Mutations in a minibinder against a CooT family nickel-binding protein

The target was a bacterial CooT family nickel-binding protein.

Target sequence: MCLANIYQSGRAGKPLVKSVAYLRINGNRIVAENLTGETEVMQAKINEIDFMNSDVFVDELAPESSKYGIEERK

Starting binder sequence: GKKKITYFQEEEEEDDGGGIKIIIKMQIEDDDETFARELIIYKNGDEYDIFLRNAFEIKEVSKEEIKEKMKKAAEIIYNLIGIKLKFKIQ

Modelled complex:
């Protein structure tokens, strides 16, 4: 299994992106792709990769205003 | 599961266009399974790629070498792209 989860650094919680096999990074833009070819784009900086657990830790730009819409904006 | 690295291989290549490619292959022992994983980091300028996939061509190294090579690989990766590579071999 070569799957990684992406987490917000310094915060315990659910992963931002699951089952990532490929990352492309250009500045603060990260494109994460899973095994089925689905992609997720985020504005973040990678701080750490944990090889033993296949975890990637990032600092999202403005986590409270993440593009994931975690805040209720309805 | 608990994961433990039992075999490690590292390759570093220059590319043909001025980029740098780092390939790390490892055999990971999970509680009841052993599998091989490959990490490829390719950096060209301010863009870099990270691939996580199955490894097929692993060069054997001794158990004593695994810790040293992982430490060296972590140093190289940090110097190259500023990412900490966390590993705990035990």
């Amino acid at each position: 299994m070569c799957l990684a989860n992406i987490y917000q650094s310094g915060r315990a919680g659910k992963p931002l992106v699951k089952s990532v096999a490929y990352l492309r990074i250009n500045g603060n833009r990260i494109v994460a792709e899973n095994l089925t070819g689905e992609t997720e784009v985020m504005q973040a900086k990678i701080n750490e990769i944990d090889f033993m657990n296949s975890d990637v830790f990032v600092d999202e730009l403005a986590p409270e205003s993440s593009k994931y819409g975690i805040e209720e904006r309805k | 599961g608990k994961k433990k690295i039992t075999y490690f291989q590292e390759e570093e290549e220059e590319d043909d266009g001025g980029g740098i490619k780092i390939i790390i292959k490892m055999q990971i022992e999970d509680d009841d399974e052993t599998f091989a994983r490959e990490l490829i980091i390719y950096k060209n300028g301010d863009e870099y790629d990270i691939f996580l996939r199955n490894a097929f061509e692993i060069k054997e190294v001794s158990k004593e070498e695994i810790k040293e090579k992982m430490k060296k690989a972590a140093e190289i990766i940090y110097n190259l792209i500023g990412i900490k590579l966390k590993f705990k071999i035990q």

All structures and changes in binding described here were predicted computationally, and none was confirmed by measurement.

Step 1. The starting binder, the first parent, received R37V and F87N. R37, on strand 3, had rested against target C2 and hydrogen bonded to target S54 and the backbone of target F51, while F87 only grazed target M52. The pair was predicted to make the binder bind worse, and the parent was kept. No reliable bound structure emerged, so the loss of the arginine's hydrogen bonds was only a possible cause.

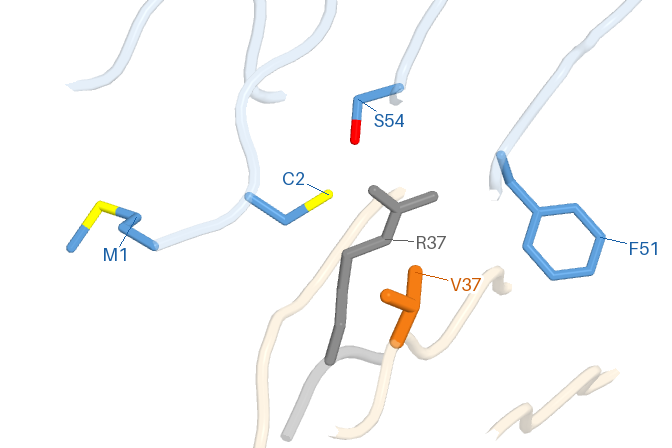
Binder mutation R37V, with the old side chain in gray, the new one in orange, and target M1, C2, F51 and S54 in blue. Each close-up shows one of several predicted models, with close polar atoms joined by dashes; some don't hold up in repeat predictions, and the text doesn't count them.

Step 2. I5N and R37A changed a strand 1 isoleucine that lay against target M52, along with the same hydrogen-bonding arginine. The variant was predicted to be strongly affinity-lowering and was dropped. It could not be placed on the target with confidence. Losing a hydrophobic contact and a polar anchor together may have been too much, though their shares could not be separated.

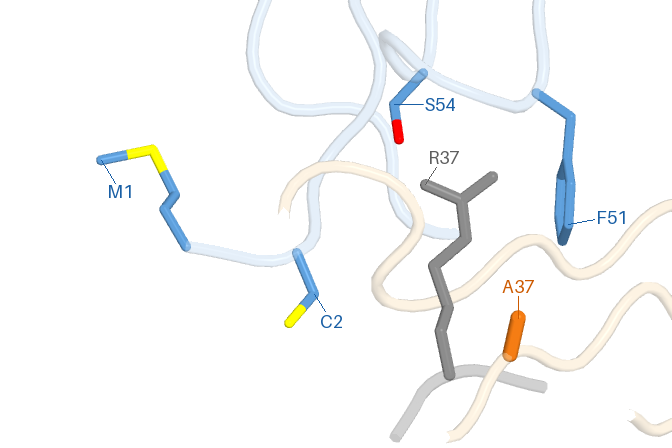
Binder mutation R37A beside target M1, C2, F51 and S54.

Step 3. M26L was combined with K84A. M26, on strand 2, had touched target F51, and K84, on strand 5, had leaned on target E48 while pairing its backbone with target N47 and I49. Checked in silico, this looked like a downgrade, and the parent stayed. There was no dependable model of the complex. Alanine can still make backbone hydrogen bonds, so altered side-chain fit at either site, or its lower strand preference, was a plausible cause.

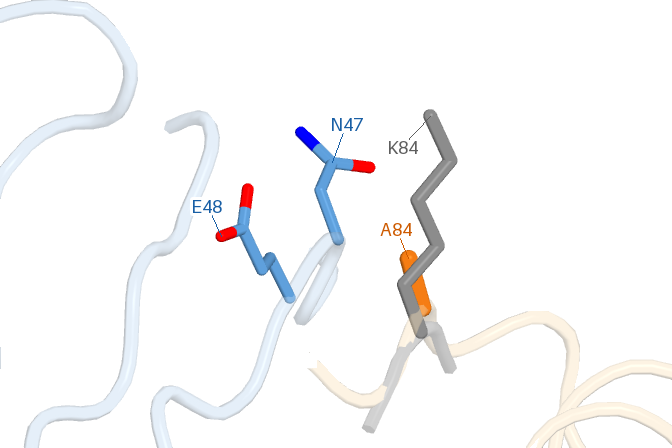
Binder mutation K84A with target N47 and E48.

Step 4. N54E altered a strand 4 residue that had only brushed target M1 and C2. The change seemed to help predicted binding, and the variant became the parent. E54 settled against target M1, suggesting that the slightly longer side chain reached the target's N-terminus more easily.

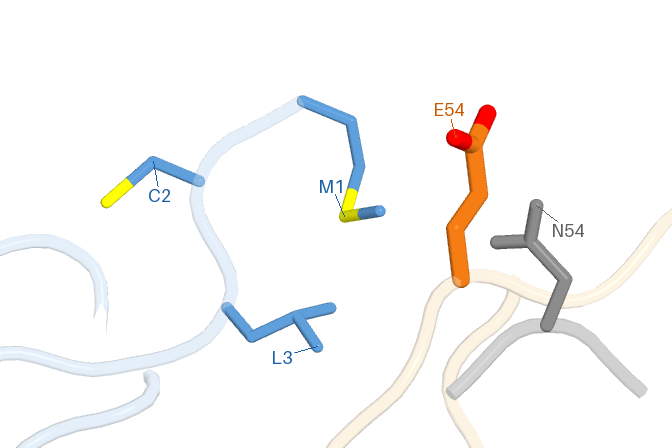
Binder mutation N54E near target M1, C2 and L3.

Step 5. I28V and E38S were made together. I28, on strand 2, had contacted target M52, whereas E38, on strand 3, scarcely reached target F51. The pair pushed predicted binding downward and was not kept. V28 had no steady contact, and S38 remained marginal. Binder L52 gained contact with target A4, but binder F87 came away from target F51. Valine may have been too short to reach the methionine, although E38S could also have contributed.

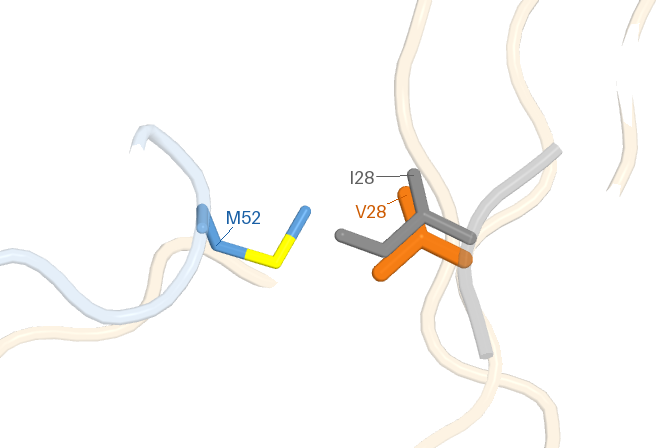
Binder mutation I28V with target M52.

Step 6. Y48G removed a strand 4 side chain that had lain against target I25, at a position where the two backbones also hydrogen bonded. The mutation was expected to make binding much weaker, and the parent was retained. The backbone bond survived, and binder D46 gained one with target G27, but the side-chain contact was gone and binder E47 lost its packing and salt bridge with target R24. Glycine probably both uncovered target I25 and loosened the strand.

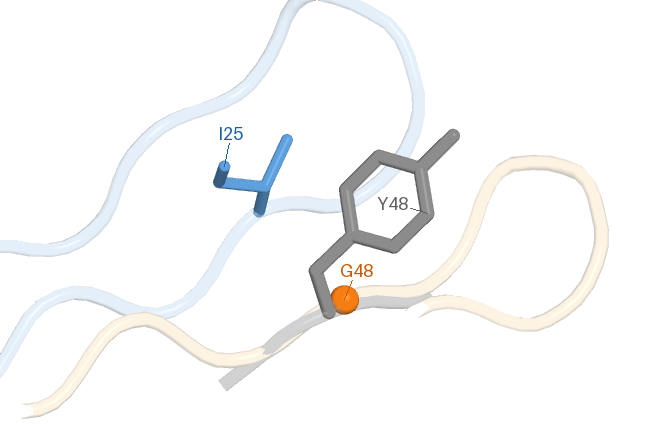
Binder mutation Y48G with target I25.

Step 7. E54K reversed the charge of the residue resting on target M1. It was predicted to make the binder bind worse, so E54 stayed. K54 lay against target C2 instead, binder K86 gained a salt bridge with target D50, and binder F87 lost contact with target F51. A positive side chain may have been a poor neighbor for the target's N-terminal amino group.

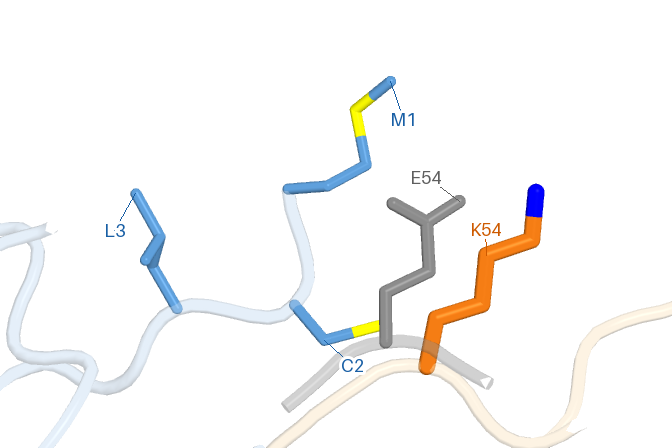
Binder mutation E54K near target M1, C2 and L3.

Step 8. I24N replaced a strand 2 isoleucine that sat against target F51. The variant was computed to be affinity-lowering and was set aside. N24 still touched the ring, but binder L52 lost its backbone hydrogen bond with target A21. A polar amide was probably a poorer partner for phenylalanine than a branched hydrocarbon, even with the contact preserved.

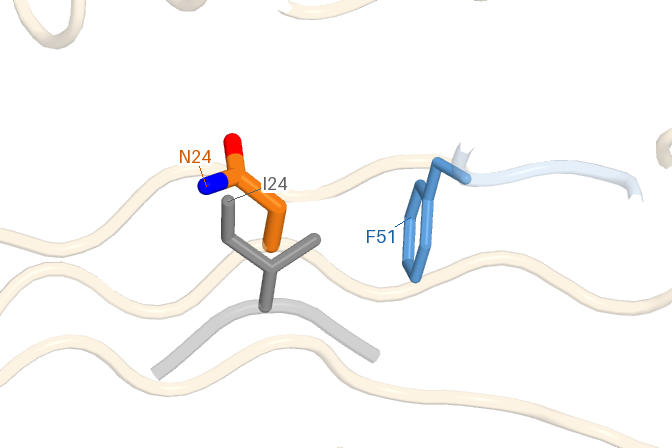
Binder mutation I24N with target F51.

Step 9. D46G was paired with D49E. D46, in a loop, had skimmed target I25, N26 and G27. D49, on strand 4, had packed and hydrogen bonded with target Y22 and formed a salt bridge with target R24. In silico the pair looked like an upgrade, and both were carried forward. G46 stayed peripheral, while E49 kept the tyrosine contacts and traded the salt bridge for packing against target R24. Binder E54 gained a hydrogen bond to the backbone of target M1. Either longer reach at 49 or an easier turn at 46 could have been responsible.

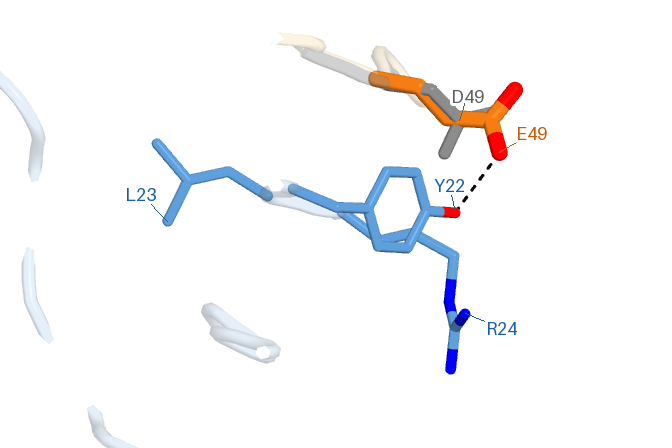
Binder mutation D49E beside target Y22, L23 and R24.

Step 10. Y48I exchanged the tyrosine that met target I25 through both side chain and backbone. The change seemed to help in the predictions and gave the next parent. I48 kept both interactions, though binder E49 lost contact with target R24, and binder I50 with target I25 and I49. The contacts did not explain the gain. Unlike glycine, isoleucine offers a hydrophobic surface and favors strand geometry, which may have suited this site.

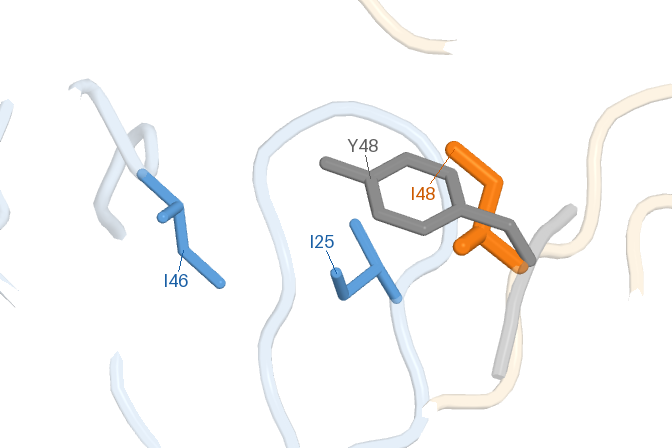
Binder mutation Y48I with target I25 and I46.

Step 11. K86R changed a strand 5 lysine that had rested on target E48 and paired its backbone with target I49 and F51. It pushed predicted binding downward, and lysine was kept. R86 preserved those contacts and added a salt bridge with target E48, but binder K88 lost its own bridge to that residue and its backbone hydrogen bonds to target D50 and N53. The arginine appeared to gain its partner at a neighbor's expense.

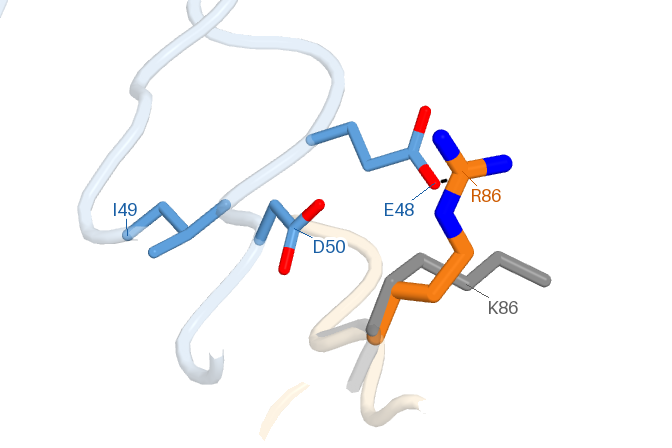
Binder mutation K86R beside target E48, I49 and D50.

Step 12. R37I and K88D were introduced together. R37 had touched target F51 and hydrogen bonded to target S54 and the backbone of target F51 and M52. K88, in a loop, had bridged to target E48, leaned on target D50 and made backbone hydrogen bonds to target D50 and N53. The pair was expected to make binding far weaker and was discarded. I37 met target C2 and F51 without hydrogen bonds, and D88 merely grazed target M52. Some contacts formed elsewhere, but binder I24, I50 and L52 lost theirs with target F51, L23 and A21, respectively. Removing two polar anchors, and adding an acid near acidic target residues, probably shifted the whole binder.

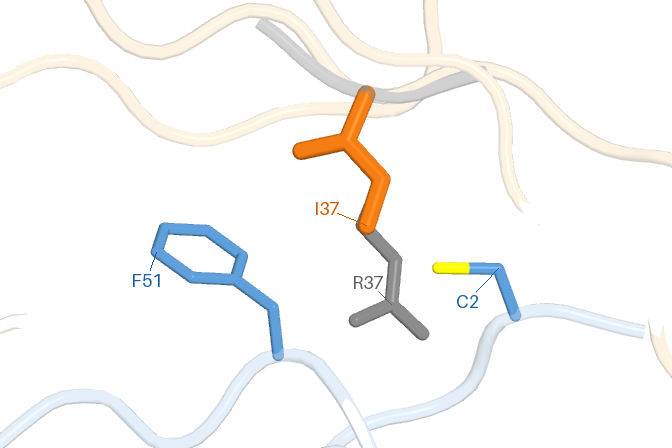
Binder mutation R37I with target C2 and F51, the old binder being overlaid on the new pose.

Step 13. I81V, at a helix position with no steady target contact, was combined with K86R, at the lysine lying on target E48 and paired with target I49 and F51. Checked in silico, the variant looked like a downgrade, and the parent stood. V81 made no steady contact, R86 bridged to target E48 and D50, and binder I50 regained target I25. Binder K88 again lost its salt bridge, along with its hold on target D50, which supported the competition inferred in step 11.

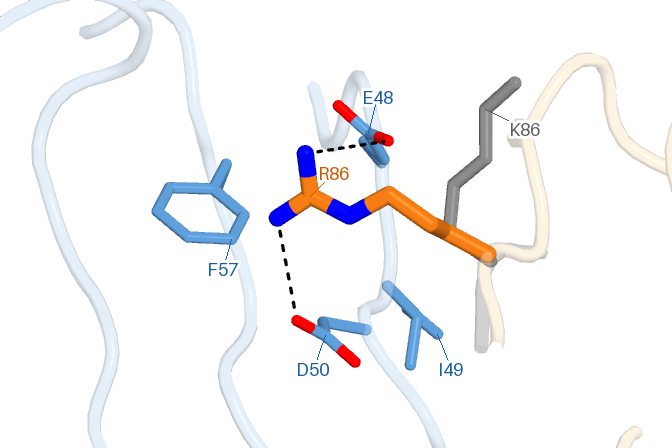
Binder mutation K86R with target E48, I49, D50 and F57.

Step 14. R53E and K88G changed a strand 4 arginine that hardly reached target C2 and the lysine engaged with target E48, D50 and N53. The variant was predicted to be affinity-lowering and was not adopted. E53 remained marginal, while G88 gave up the lysine's contacts and only brushed target M52. That loss was the likelier cause, though neither mutation was tested alone.

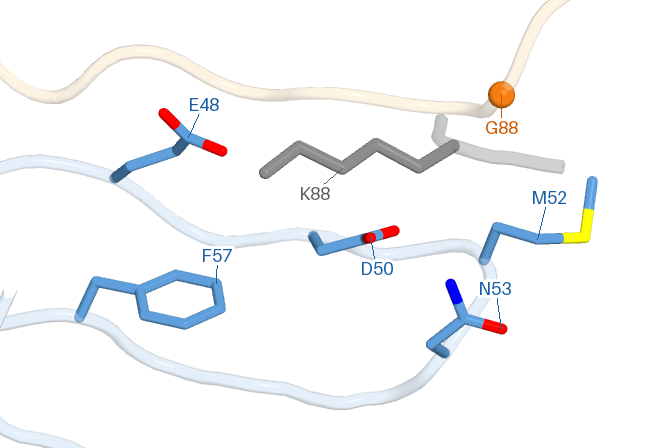
Binder mutation K88G among target E48, D50, M52, N53 and F57.

Step 15. L52F was made with A74Q. L52, on strand 4, had formed a backbone hydrogen bond with target A21, and A74, in the helix, had no steady target contact. The computed result looked like an upgrade, and the variant became the parent. F52 kept the backbone bond and nestled against target A4, A21, L23 and V56, while Q74 stayed off the interface. The larger ring probably filled a hydrophobic patch that leucine had covered poorly, although an effect of A74Q could not be excluded.

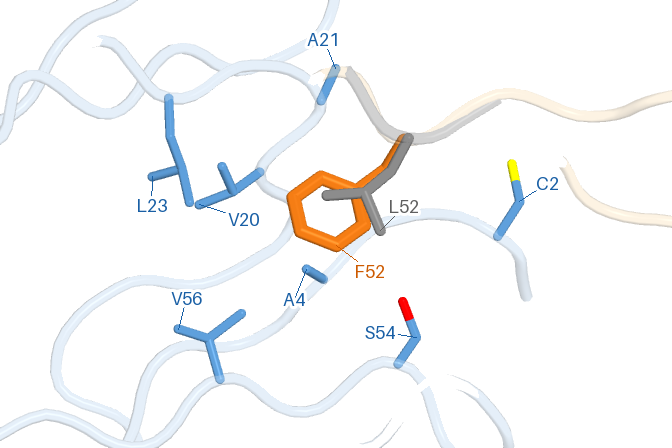
Binder mutation L52F among target C2, A4, V20, A21, L23, S54 and V56.

Step 16. M26F replaced the strand 2 methionine, which in this parent touched both target F51 and M52. The change seemed to hurt predicted binding badly, and methionine stayed. F26 contacted only target F51. Binder F8 and L85 also came to touch that ring, and binder K3 bonded to target N53, but binder R37 lost its packing on target F51 and binder K88 its bonds to target E48 and D50. A rigid ring likely crowded a site that flexible methionine had fitted.

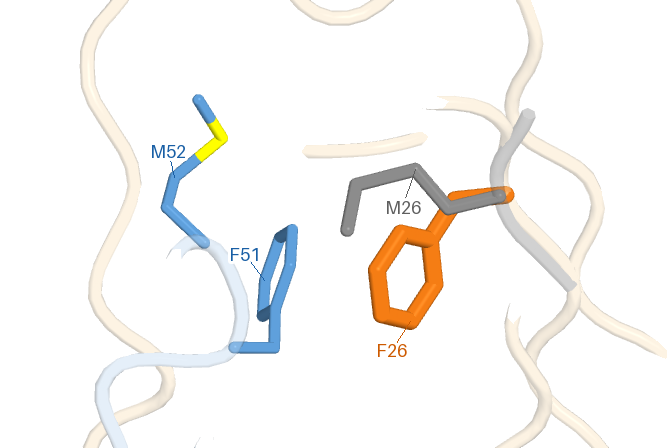
Binder mutation M26F with target F51 and M52.

Step 17. I89A shortened a residue near the binder's C-terminus that had only glancing contact with target M52. It moved predicted binding essentially nowhere, and the parent was kept. A89 had no steady target contact, suggesting that the isoleucine had contributed little.

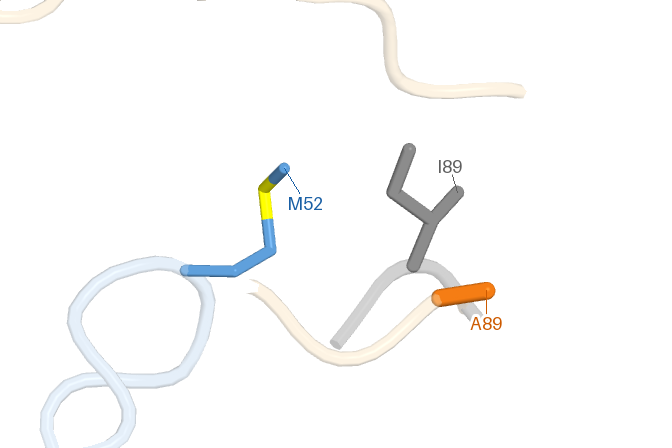
Binder mutation I89A with target M52.

Step 18. E54Q removed the charge from a residue that, in this parent, only skimmed target C2. The mutation was expected to leave binding about the same, and E54 was retained. Q54 rested against target C2. Together with steps 4 and 7, this suggested that the site suited a polar side chain of glutamate's length without requiring a negative charge.

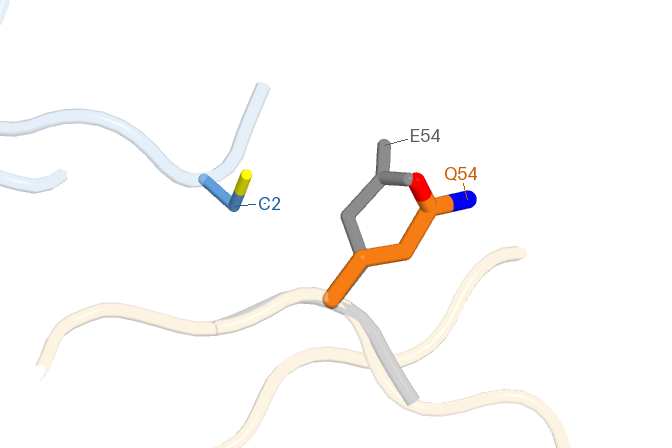
Binder mutation E54Q with target C2.

The best design was the one from step 15, which carried D46G, Y48I, D49E, L52F, N54E and A74Q. It was predicted to bind far better than the starting binder, and its interface was modelled with confidence.

Final binder sequence: GKKKITYFQEEEEEDDGGGIKIIIKMQIEDDDETFARELIIYKNGGEIEIFFREAFEIKEVSKEEIKEKMKKAQEIIYNLIGIKLKFKIQ

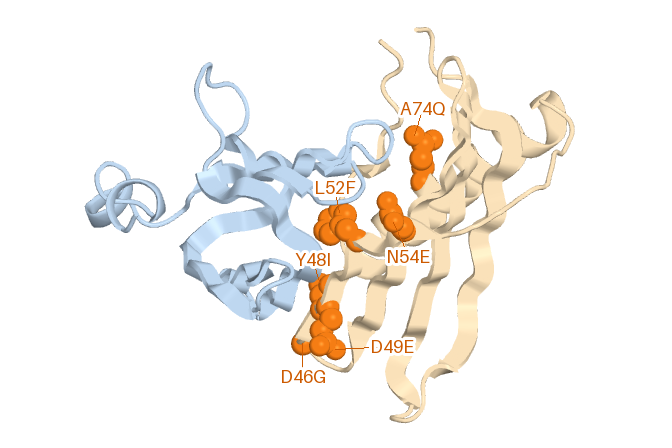
The final complex, with the target in pale blue, the binder in pale orange, and side chains that differ from the start as orange spheres.

Overall, the predictions favored a binder that paired backbones with two stretches of the target: strand 4 with target A21, L23 and I25, and strand 5 with target N47, I49 and F51. On strand 4, the preferred design had isoleucines at 48 and 50, an aromatic ring at 52 for the hydrophobic patch, and E49 and binder F51 against target Y22. Glutamate or glutamine served at 54. Along the other stretch, hydrophobic binder I83 and L85 covered target I49, and lysines at 84, 86 and 88 faced the acidic target E48 and D50.

Around target F51 and M52, the predictions favored the aliphatic or flexible hydrophobic side chains of binder I5, I24, M26, I28 and L39, with R37 hydrogen bonding to the target backbone. They disfavored glycine at binder position 48, asparagine at 24, phenylalanine at 26, lysine at 54 and arginine at 86. They also went against every variant lacking R37 or K88, although those residues were only ever changed alongside another.